A phenylalanine on a strand, with valines close by in sequence, gives this site its character: an aromatic, greasy patch with acidic residues around it. The target is a class I SAM-dependent methyltransferase from Actinomycetes, and the sequence shown may be one domain of it. The binder is a 76-residue minibinder. Structures and binding outcomes alike are computed here, read from modelled complexes, and nothing has been measured.

Target: MTRPESAAEVFDALGQDYETAFRTATARRAAITDLLADLPPEAKVLDLGAGTGRPTAELLVAAGHDVTGYDVAPKMVELARTQVPAARFELGDMLELSFEPGTWDAITALFSMLQLPRTDQETMIGRLATWLKPGGLLLFATVPADVDEVDFVFMGHPIRASSFTAEALAERLRDAGLEIIREDQAEFVPDHPGAGAEPQLYLTARKPA

Starting binder: MLSLEEKIDKLLEDAIKVAKEKGREDSVDFYEFEEVAKKHGLSFRNLNEIQANPKFEVEFYLGSPEGPFATIKKRQ

Predicted structure:
């Protein structure tokens, strides 16, 4: 049995292939578009698990926002810097990051916490709430499931993943003091025999003013 | 009343039948897997116990072009 790979190992190996595999992620682009409509001009945005910088950081900088992205995978950071030079990308583990309370107008965390144990995801949710300005926005996306440290094969790589049901995740965001202002669930069913739906959850939450 | 292990055995036996009925060797998508699991009182909450099953080798796949799926093979 192959040991689960770290997020850095997986995404360094995948590189551009990850972006290509999810090129038609219309739900992600729609969620970012909705976030853009709610942001103040020239918002200060933190993108956790920035990957290649596309589409998230790319769309945000194209709209005039000040974007800083972090990723644990060095090759992802290199790709992001090349692809989205208008944003700032840094190598970093989100569990090790520290910002002053109220630093960010918005934080995006799109499918970037699935390899964290549930307890670390709960810790991060609390930190995100602290880092947001009053009135600031969180866009959080995940694959909703009652799954805690289960082994999967993701795009050929052994990983260990954890998630919450949609209801359980929303409860944790509310417990951190955030108000859920939008919930979008998407299912993608490829058009061929034997295809199954892939559930995706997008939650937009606001820190009270 | 069946034990958790007995429920998992029946889930996996039925999942293999679903794979064969659909003309596949050993795979079911996650929607199919979840429906079979529900019939036996199980859910994705039980995936760790399902993967630990001594009679069947179970792997879960994500990020596939065809969507998420499981493979179920009787252990040799």
């Amino acid at each position: 049995m192959t040991r689960p790979e770290s997020a850095a190992e997986v995404f360094d190996a995948l590189g551009q292939d990850y972006e290509t595999a999810f090129r038609t992620a219309t739900a992600r682009r729609a969620a970012i578009t909705d976030l853009l409509a709610d942001l103040p001009p020239e918002a200060k945005v933190l993108d956790l698990g920035a990957g290649t910088g596309r589409p998230t950081a790319e769309l945000l900088v194209a709209a005039g926002h000040d974007v800083t992205g972090y990723d644990v995978a060095p090759k992802m950071v290199e790709l992001a810097r090349t692809q989205v030079p208008a944003a700032r990308f840094e190598l970093g583990d989100m569990l090790e990051l520290s910002f002053e309370p109220g630093t960010w107008d918005a934080i995006t965390a799109l499918f970037s916490m699935l390899q964290l144990p549930r307890t670390d995801q709960e810790t991060m949710i609390g930190r995100l709430a602290t880092w947001l300005k009053p009135g600031g926005l969180l866009l959080f996306a995940t694959v909703p499931a009652d799954v805690d440290e289960v082994d999967f094969v993701f795009m050929g790589h052994p990983i260990r993943a954890s998630s919450f049901t949609a209801e359980a995740l929303a409860e944790r965001l509310r417990d951190a003091g955030l108000e859920i202002i939008r919930e979008d669930q998407a299912e993608f069913v490829p058009d061929h025999p034997g295809a199954g739906a892939e559930p995706q959850l997008y939650l937009t939450a606001r820190k009270p003013a | 009343m069946l034990s958790l292990e007995e429920k998992i055995d029946k889930l996996l036996e039925d999942a293999i039948k679903v794979a064969k009925e659909k003309g596949r060797e050993d795979s079911v998508d996650f929607y199919e897997f979840e429906e079979v699991a529900k019939k036996h009182g199980l859910s994705f909450r039980n995936l760790n116990e399902i993967q630990a099953n001594p009679k069947f080798e179970v792997e879960f796949y994500l990020g596939s072009p065809e969507g998420p799926f499981a493979t179920i093979k009787k252990r040799q």

The phenylalanine is the target's Phe152. In the starting design, the binder's Phe30, Phe60 and Leu62 all pack against it, and strand 1 of the binder pairs through its backbone with the target's Val153 and Met155. Helix 3 lies along the neighbouring stretch: Leu47 packs on Val150, while the side chains of Asn48 and Gln51 hydrogen-bond to the backbone of Asp148 and Asp151. Arg45, in a loop, pairs with Asp146. Glu66 and Pro68, in another loop, reach His192, Ala197 and Glu198. This design is the first current lead.

### Candidate 1: R45M

By the model's reckoning, the R45M variant is a weaker binder than the current lead. Arg45 makes a salt bridge, a backbone hydrogen bond and packing contact with the target's Asp146. Met45 keeps only the packing, although Leu47 picks up a contact with Val147. The likely reason is that an uncharged side chain cannot pair with the aspartate. The lead keeps Arg45.

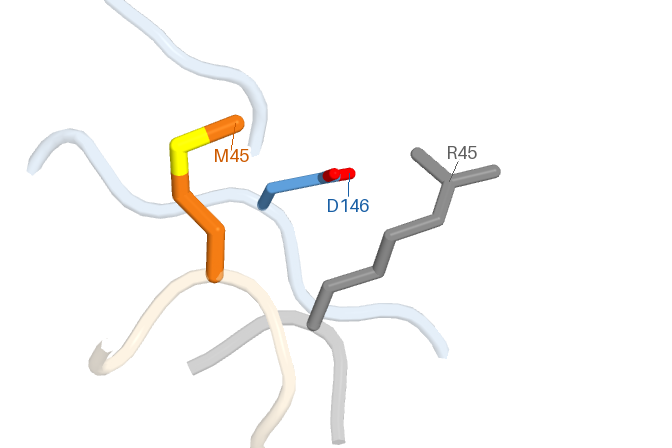
Close-up of R45M beside the target's Asp146, with the old side chain in gray, the new one in orange and the target in blue. Dashes in these pictures mark polar contacts in a single prediction; the text goes by what most predictions agree on, which may be fewer bonds.

### Candidate 2: L62E + P68H

The L62E + P68H variant is predicted to show far weaker binding than the current lead. Leu62, on strand 1, packs on Phe152 and pairs through its backbone with Val153 and Met155; Pro68 packs on Ala197 and Glu198. With both changes, neither new residue can be placed with confidence at the interface. A charged glutamate probably suits the greasy surface of Phe152 poorly, but the two changes came together, so the loss cannot be assigned to either. The lead is unchanged.

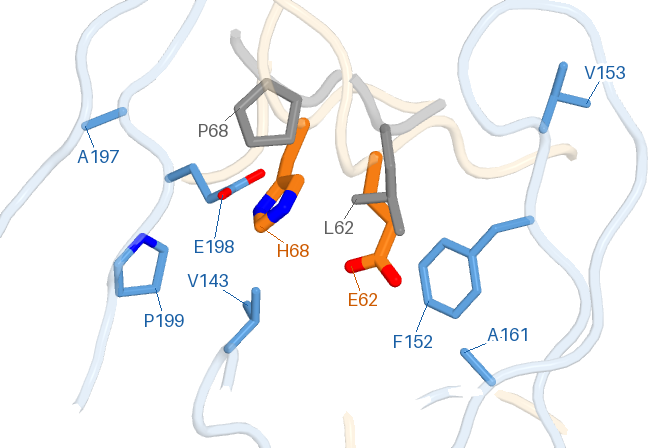
Close-up of L62E and P68H, with target residues including Phe152, Val153, Ala197 and Glu198.

### Candidate 3: R24Q + R45K

Predicted binding verdict, R24Q + R45K in the binder: steady. Position 24, in a loop, has no steady contact with the target before or after. Lys45 keeps the salt bridge and packing with Asp146 but loses the backbone hydrogen bond, while Tyr31 gains packing on Pro199. Keeping a positive charge opposite the aspartate may be what holds the result level. The pair is not carried forward.

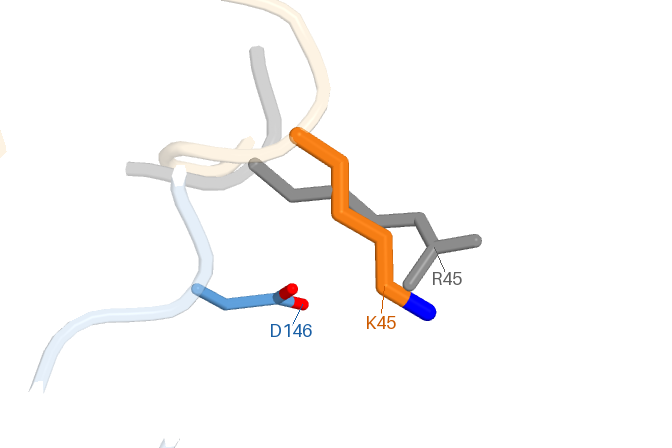
Close-up of R45K beside the target's Asp146.

### Candidate 4: E66R

Predicted binding to the target is what is examined for the E66R variant, and the result is near parity with the current lead. Glu66 packs on the target's His192. Arg66 gives that up and gains a backbone-to-backbone hydrogen bond with Gly196. One contact replaces another, which may be why reversing the charge costs little. The lead keeps Glu66.

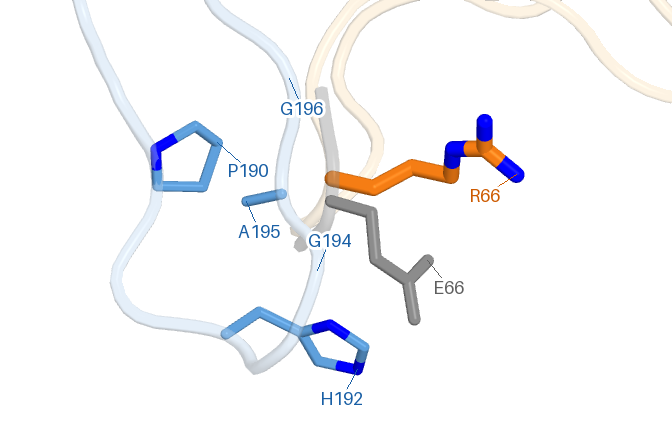
Close-up of E66R near the target's Pro190, His192, Gly194, Ala195 and Gly196.

### Candidate 5: F44L + N48Q

After F44L + N48Q, the binder is expected to hold on to the target more loosely than the current lead does. Phe44, in the loop before helix 3, lightly touches Ala145, Asp146 and Val147; Leu44 grazes only the last two. Gln48 still hydrogen-bonds to the backbone of Asp148 and adds Glu149, and the backbone of Pro65 gains a bond to His192. The contacts do not clearly explain the loss, though the smaller, non-aromatic Leu44 may contribute. Neither change is kept, and neither can be blamed alone.

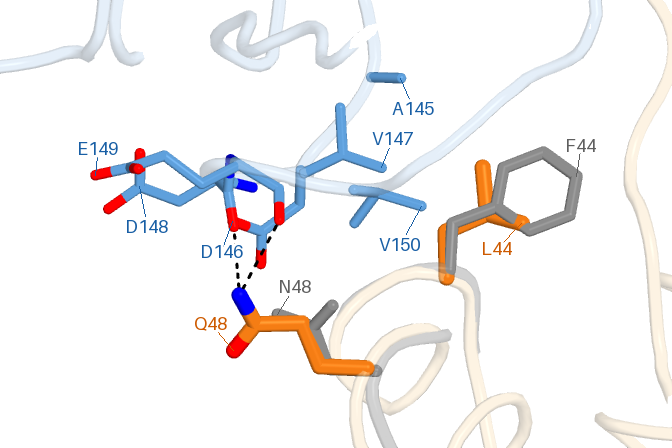
Close-up of F44L and N48Q along the target's Ala145 to Val150.

### Candidate 6: E66Q

By the model's reckoning, the E66Q variant is about as good a binder as the current lead. As with arginine here, Gln66 trades the packing on His192 for a backbone hydrogen bond with Gly196. Arg45 also loses its salt bridge with Asp146, yet the prediction barely moves. A polar side chain without charge seems tolerable at this loop position. Glu66 stays in the lead.

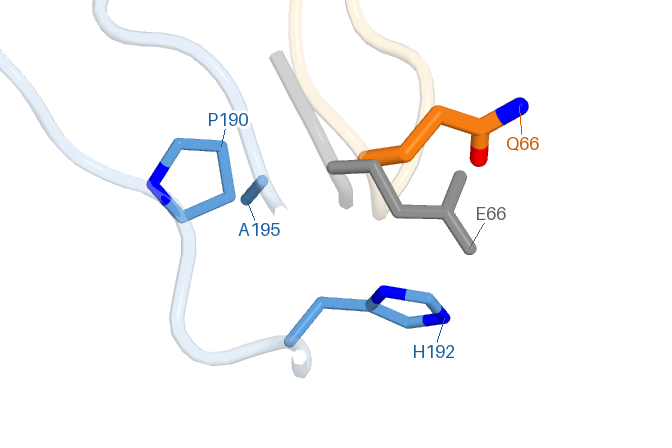
Close-up of E66Q near the target's Pro190, His192 and Ala195.

### Candidate 7: H40Y + G63A

The H40Y + G63A variant is predicted to show weaker binding than the current lead. Position 40, on helix 2, makes no steady contact with the target in either version. Gly63, in the loop after strand 1, lightly touches Phe154 and Met155, and Ala63 packs on Phe154. An added contact alongside a poorer prediction is a mismatch that the interface does not explain, and the two changes are not separated. The lead stands.

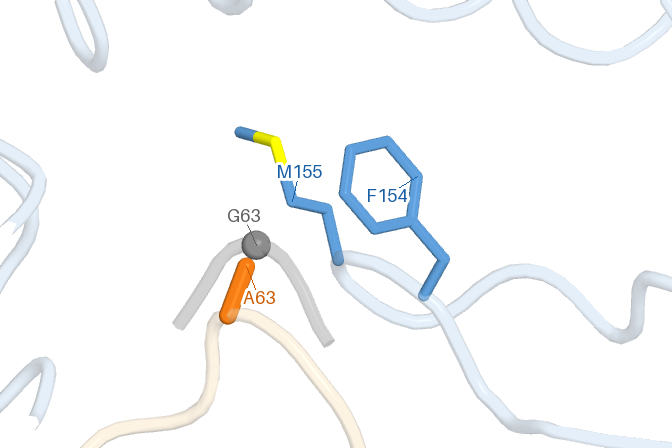
Close-up of G63A beside the target's Phe154 and Met155.

### Candidate 8: E66I

Predicted binding verdict, E66I in the binder: worsened. Ile66 keeps the packing on His192 and gains the backbone hydrogen bond with Gly196, so the contacts alone would not foretell a loss. What separates it from the arginine and glutamine versions is its greasy side chain, which may be a poorer fit for this loop than a polar one. The lead keeps Glu66.

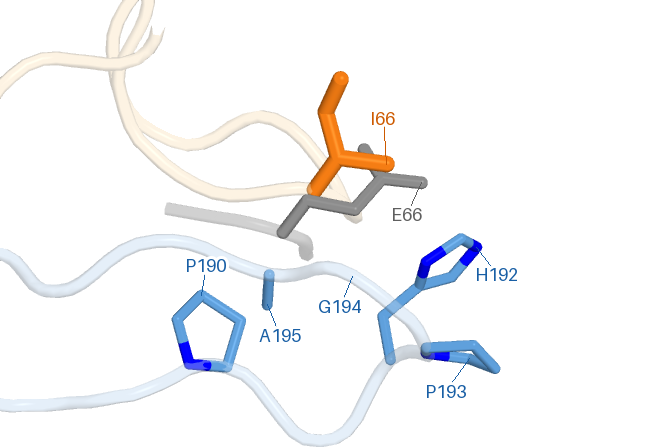
Close-up of E66I near the target's Pro190, His192, Pro193, Gly194 and Ala195.

### Candidate 9: L47R

Predicted binding to the target is what is examined for the L47R variant, and the result is a large loss relative to the current lead. Leu47, on helix 3, packs on the target's Val150. Arg47 has no confidently placed contact. The plausible reason is polarity: a charged side chain gains little from a valine. The lead keeps Leu47.

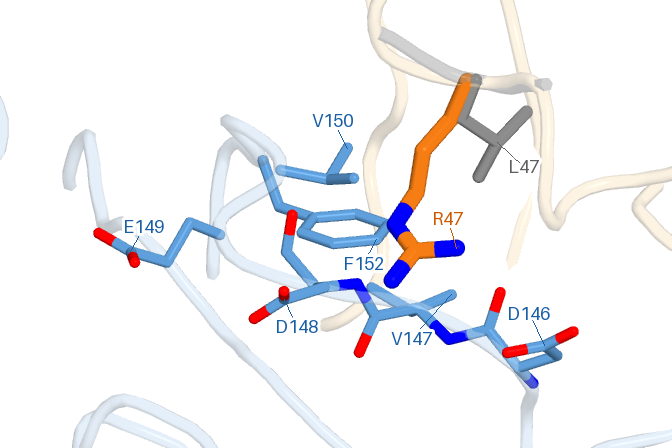
Close-up of L47R, laid onto the earlier design's pose, with the target's Asp146 to Val150 and Phe152.

### Candidate 10: N48D

After N48D, the binder is expected to hold on to the target far more loosely than the current lead does. The side chain of Asn48 hydrogen-bonds to the backbone of Asp148. Asp48 is almost the same size but negatively charged, and the model finds no confident placement for it. Repulsion from the target's Asp148 and Glu149 is a likely cause. Asn48 stays.

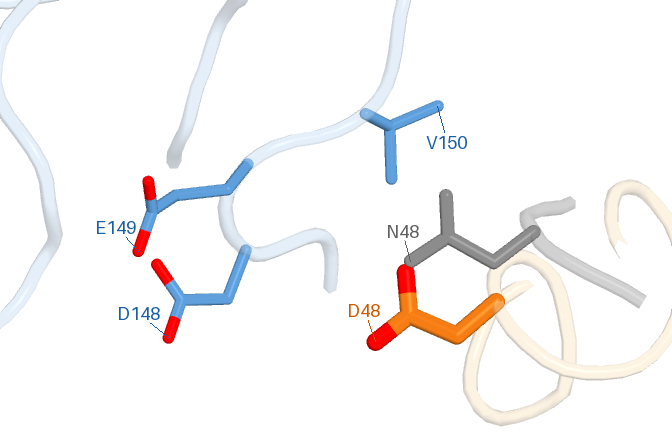
Close-up of N48D near the target's Asp148, Glu149 and Val150.

### Candidate 11: R45F

By the model's reckoning, the R45F variant is a weaker binder than the current lead. Phe45 still packs on Asp146, but the salt bridge and the backbone hydrogen bond are both gone, the same losses seen with methionine. An aromatic ring is probably no substitute for a positive charge beside an aspartate. Arg45 remains in the lead.

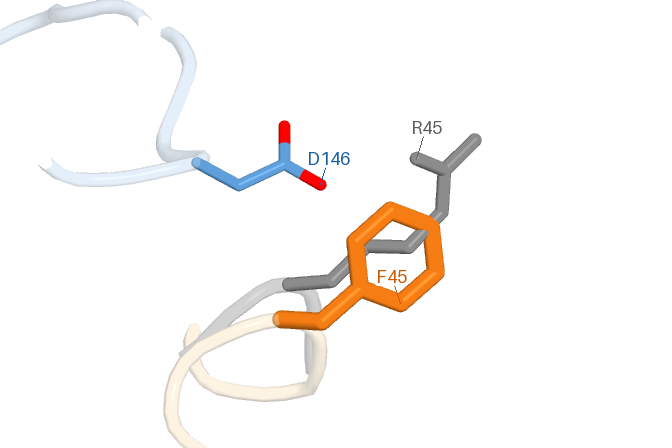
Close-up of R45F beside the target's Asp146.

### Candidate 12: N48E

The N48E variant is predicted to show far weaker binding than the current lead. Glu48 brings a longer side chain than aspartate with the same negative charge, and again the interface cannot be placed with confidence. The hydrogen bond from Asn48 to the backbone of Asp148 is no longer supported. Charge repulsion from the acidic stretch is again the simplest inference. Asn48 stays.

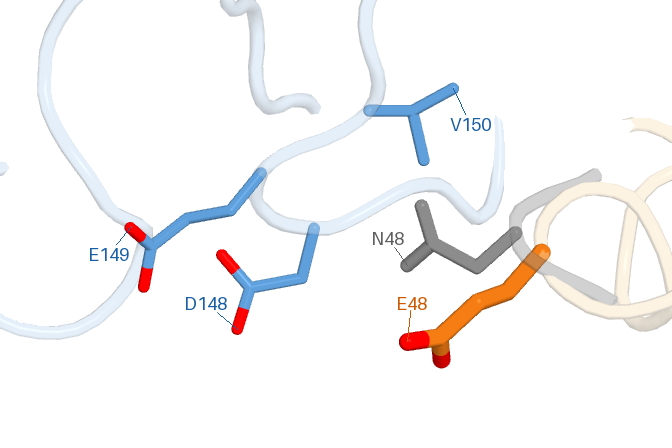
Close-up of N48E near the target's Asp148, Glu149 and Val150.

### Candidate 13: R45A + F60Y

Predicted binding verdict, R45A + F60Y in the binder: much improved. Ala45 gives up the salt bridge and packing with Asp146 but keeps the backbone hydrogen bond. Tyr60, on strand 1, keeps the packing on Phe152 and the backbone pairing with Val153, and adds packing on Val150. Asn48 now also packs on Val150, and its side chain bonds to the backbone of Glu149. Tyrosine keeps the aromatic ring that suits this patch, which may help, but the gain belongs to the pair. Both changes are carried forward in the new current lead.

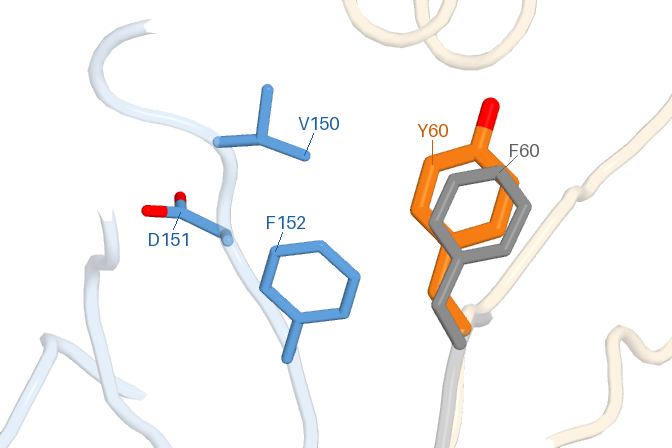
Close-up of F60Y beside the target's Val150, Asp151 and Phe152.

### Candidate 14: Y60W

Predicted binding to the target is what is examined for the Y60W variant, and the result is a large loss relative to the current lead. Trp60 still packs on Phe152 and pairs with Val153, but the contact with Val150 goes. Phe30 also loses Phe152, and Asn48 loses its packing on Val150. Tryptophan is aromatic too, so its greater bulk may be what disturbs the neighbours. Tyr60 stays.

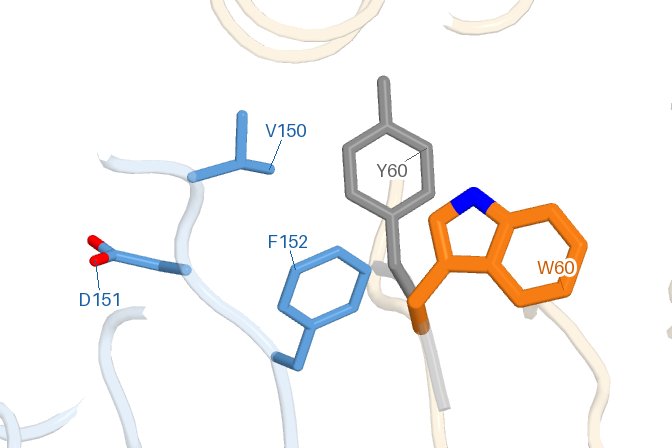
Close-up of Y60W beside the target's Val150, Asp151 and Phe152.

### Candidate 15: Q51R

After Q51R, the binder is expected to hold on to the target more tightly than the current lead does. In that lead, Gln51, on helix 3, only grazes Asp151. Arg51 packs on it, and its side chain hydrogen-bonds to its backbone. Phe30 moves its packing from Phe152 to Ala145, Glu198 and Pro199, while Leu62 loses its bond with Met155 and Pro65 its packing on His192. A positive side chain beside an aspartate is a plausible source of the gain. Q51R joins R45A and F60Y in the new current lead.

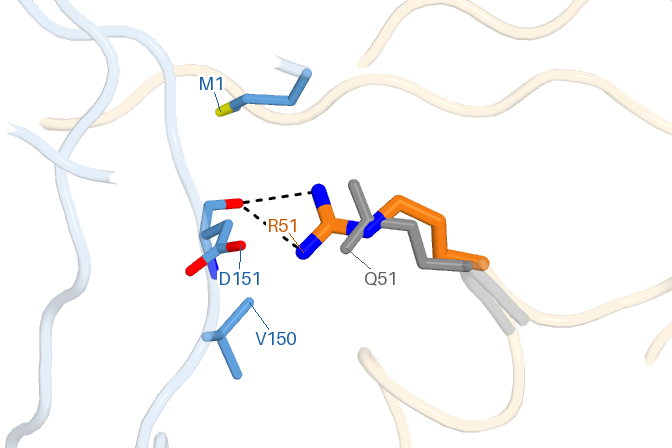
Close-up of Q51R near the target's Met1, Val150 and Asp151.

### Candidate 16: E66D

By the model's reckoning, the E66D variant is a far weaker binder than the current lead. Glu66 now packs on Met155, and its side chain hydrogen-bonds to the backbone of Gly156. Asp66 only brushes Met155, Gly156 and His192. Leu62 and Pro68 gain contacts, but Phe30 and Phe44 lose theirs with Ala145, and Phe44 also loses Val147. The charge is unchanged, so the shorter side chain is the likely problem. Glu66 stays.

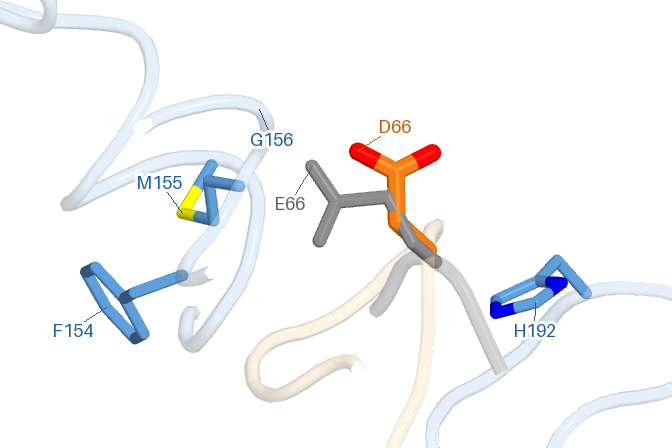
Close-up of E66D near the target's Phe154, Met155, Gly156 and His192.

### Candidate 17: A45R

The A45R variant is predicted to show far weaker binding than the current lead. Arg45 regains the salt bridge with Asp146 but loses the backbone hydrogen bond that Ala45 makes. The whole pose shifts: Asp29 loses Gly196, and Phe30 loses Ala145 and Glu198. The small alanine may simply fit this arrangement better, and the salt bridge does not make up the difference. Ala45 stays.

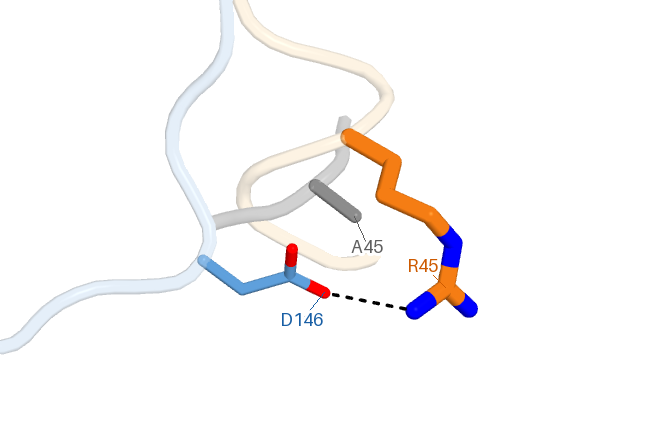
Close-up of A45R beside the target's Asp146.

### Candidate 18: K10A + E66D

Predicted binding verdict, K10A + E66D in the binder: much worsened. Position 10, on helix 1, has no steady target contact before or after. Asp66 loses Met155 and the bond to Gly156, gaining a backbone hydrogen bond with Gly196 instead. Phe30 again loses Ala145, along with Glu198, and Phe44 loses Ala145. E66D alone already gives a large predicted loss, so a short side chain at 66 is enough to account for this one; any part played by K10A stays unknown. Neither change is kept.

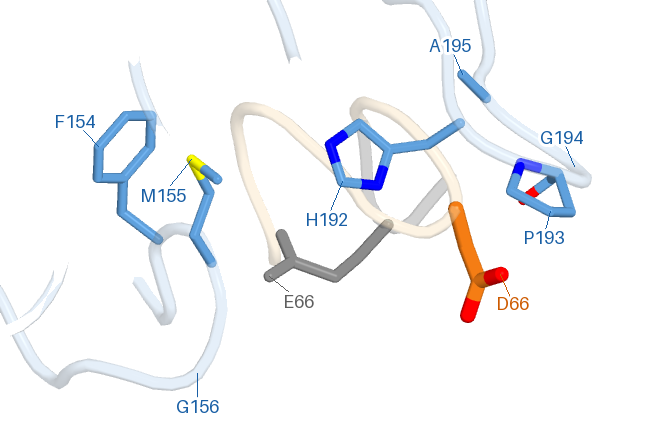
Close-up of E66D from the K10A + E66D variant, near the target's Phe154 to Gly156 and His192 to Ala195.

### The overall best and what this target wants

The overall best is the starting design with R45A, F60Y and Q51R, predicted to bind far better than the start.

Final binder: MLSLEEKIDKLLEDAIKVAKEKGREDSVDFYEFEEVAKKHGLSFANLNEIRANPKFEVEYYLGSPEGPFATIKKRQ

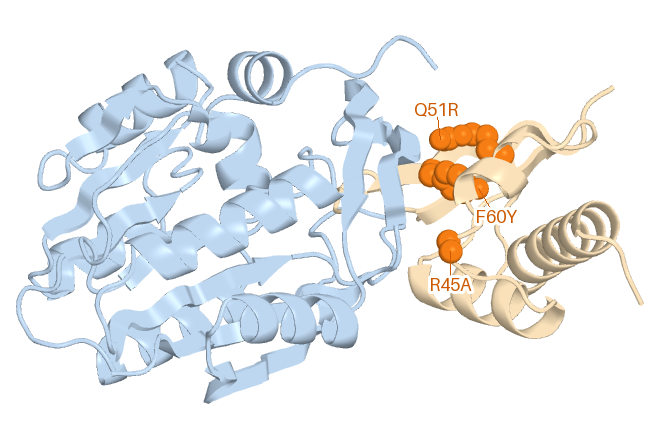
The whole final complex, with the target in pale blue, the binder in pale orange and the changed side chains as orange spheres.

The predictions favor an aromatic, greasy core facing the target's Val150, Phe152 and Val153. At position 60, tyrosine is the choice and tryptophan looks too large; the step from phenylalanine came with R45A, so its own share is unknown. Leu47 should stay greasy, since arginine there is predicted to be very costly. Leu62 probably should too, though its only test was shared with P68H. Phe30 and Phe44 pack around Ala145 in the final design; Phe30 was never varied, and Phe44 only alongside N48Q.

Around that core, the target's acidic residues set the terms. Position 48 wants a neutral, polar asparagine: both acidic replacements are predicted to fail badly, and glutamine remains unresolved. Position 51 favors arginine beside Asp151. Position 45 depends on its surroundings: in the original design methionine and phenylalanine look worse than arginine, while in the later one alanine is strongly preferred to arginine. A salt bridge with Asp146 is therefore not a goal in itself.

Position 66 wants a polar side chain with reach. Glutamine and arginine roughly matched glutamate in the starting design, isoleucine looked worse, and aspartate looked much worse in the later one. The things to avoid are negative charge at 48, charge at 47, excess bulk at 60 and a shortened side chain at 66.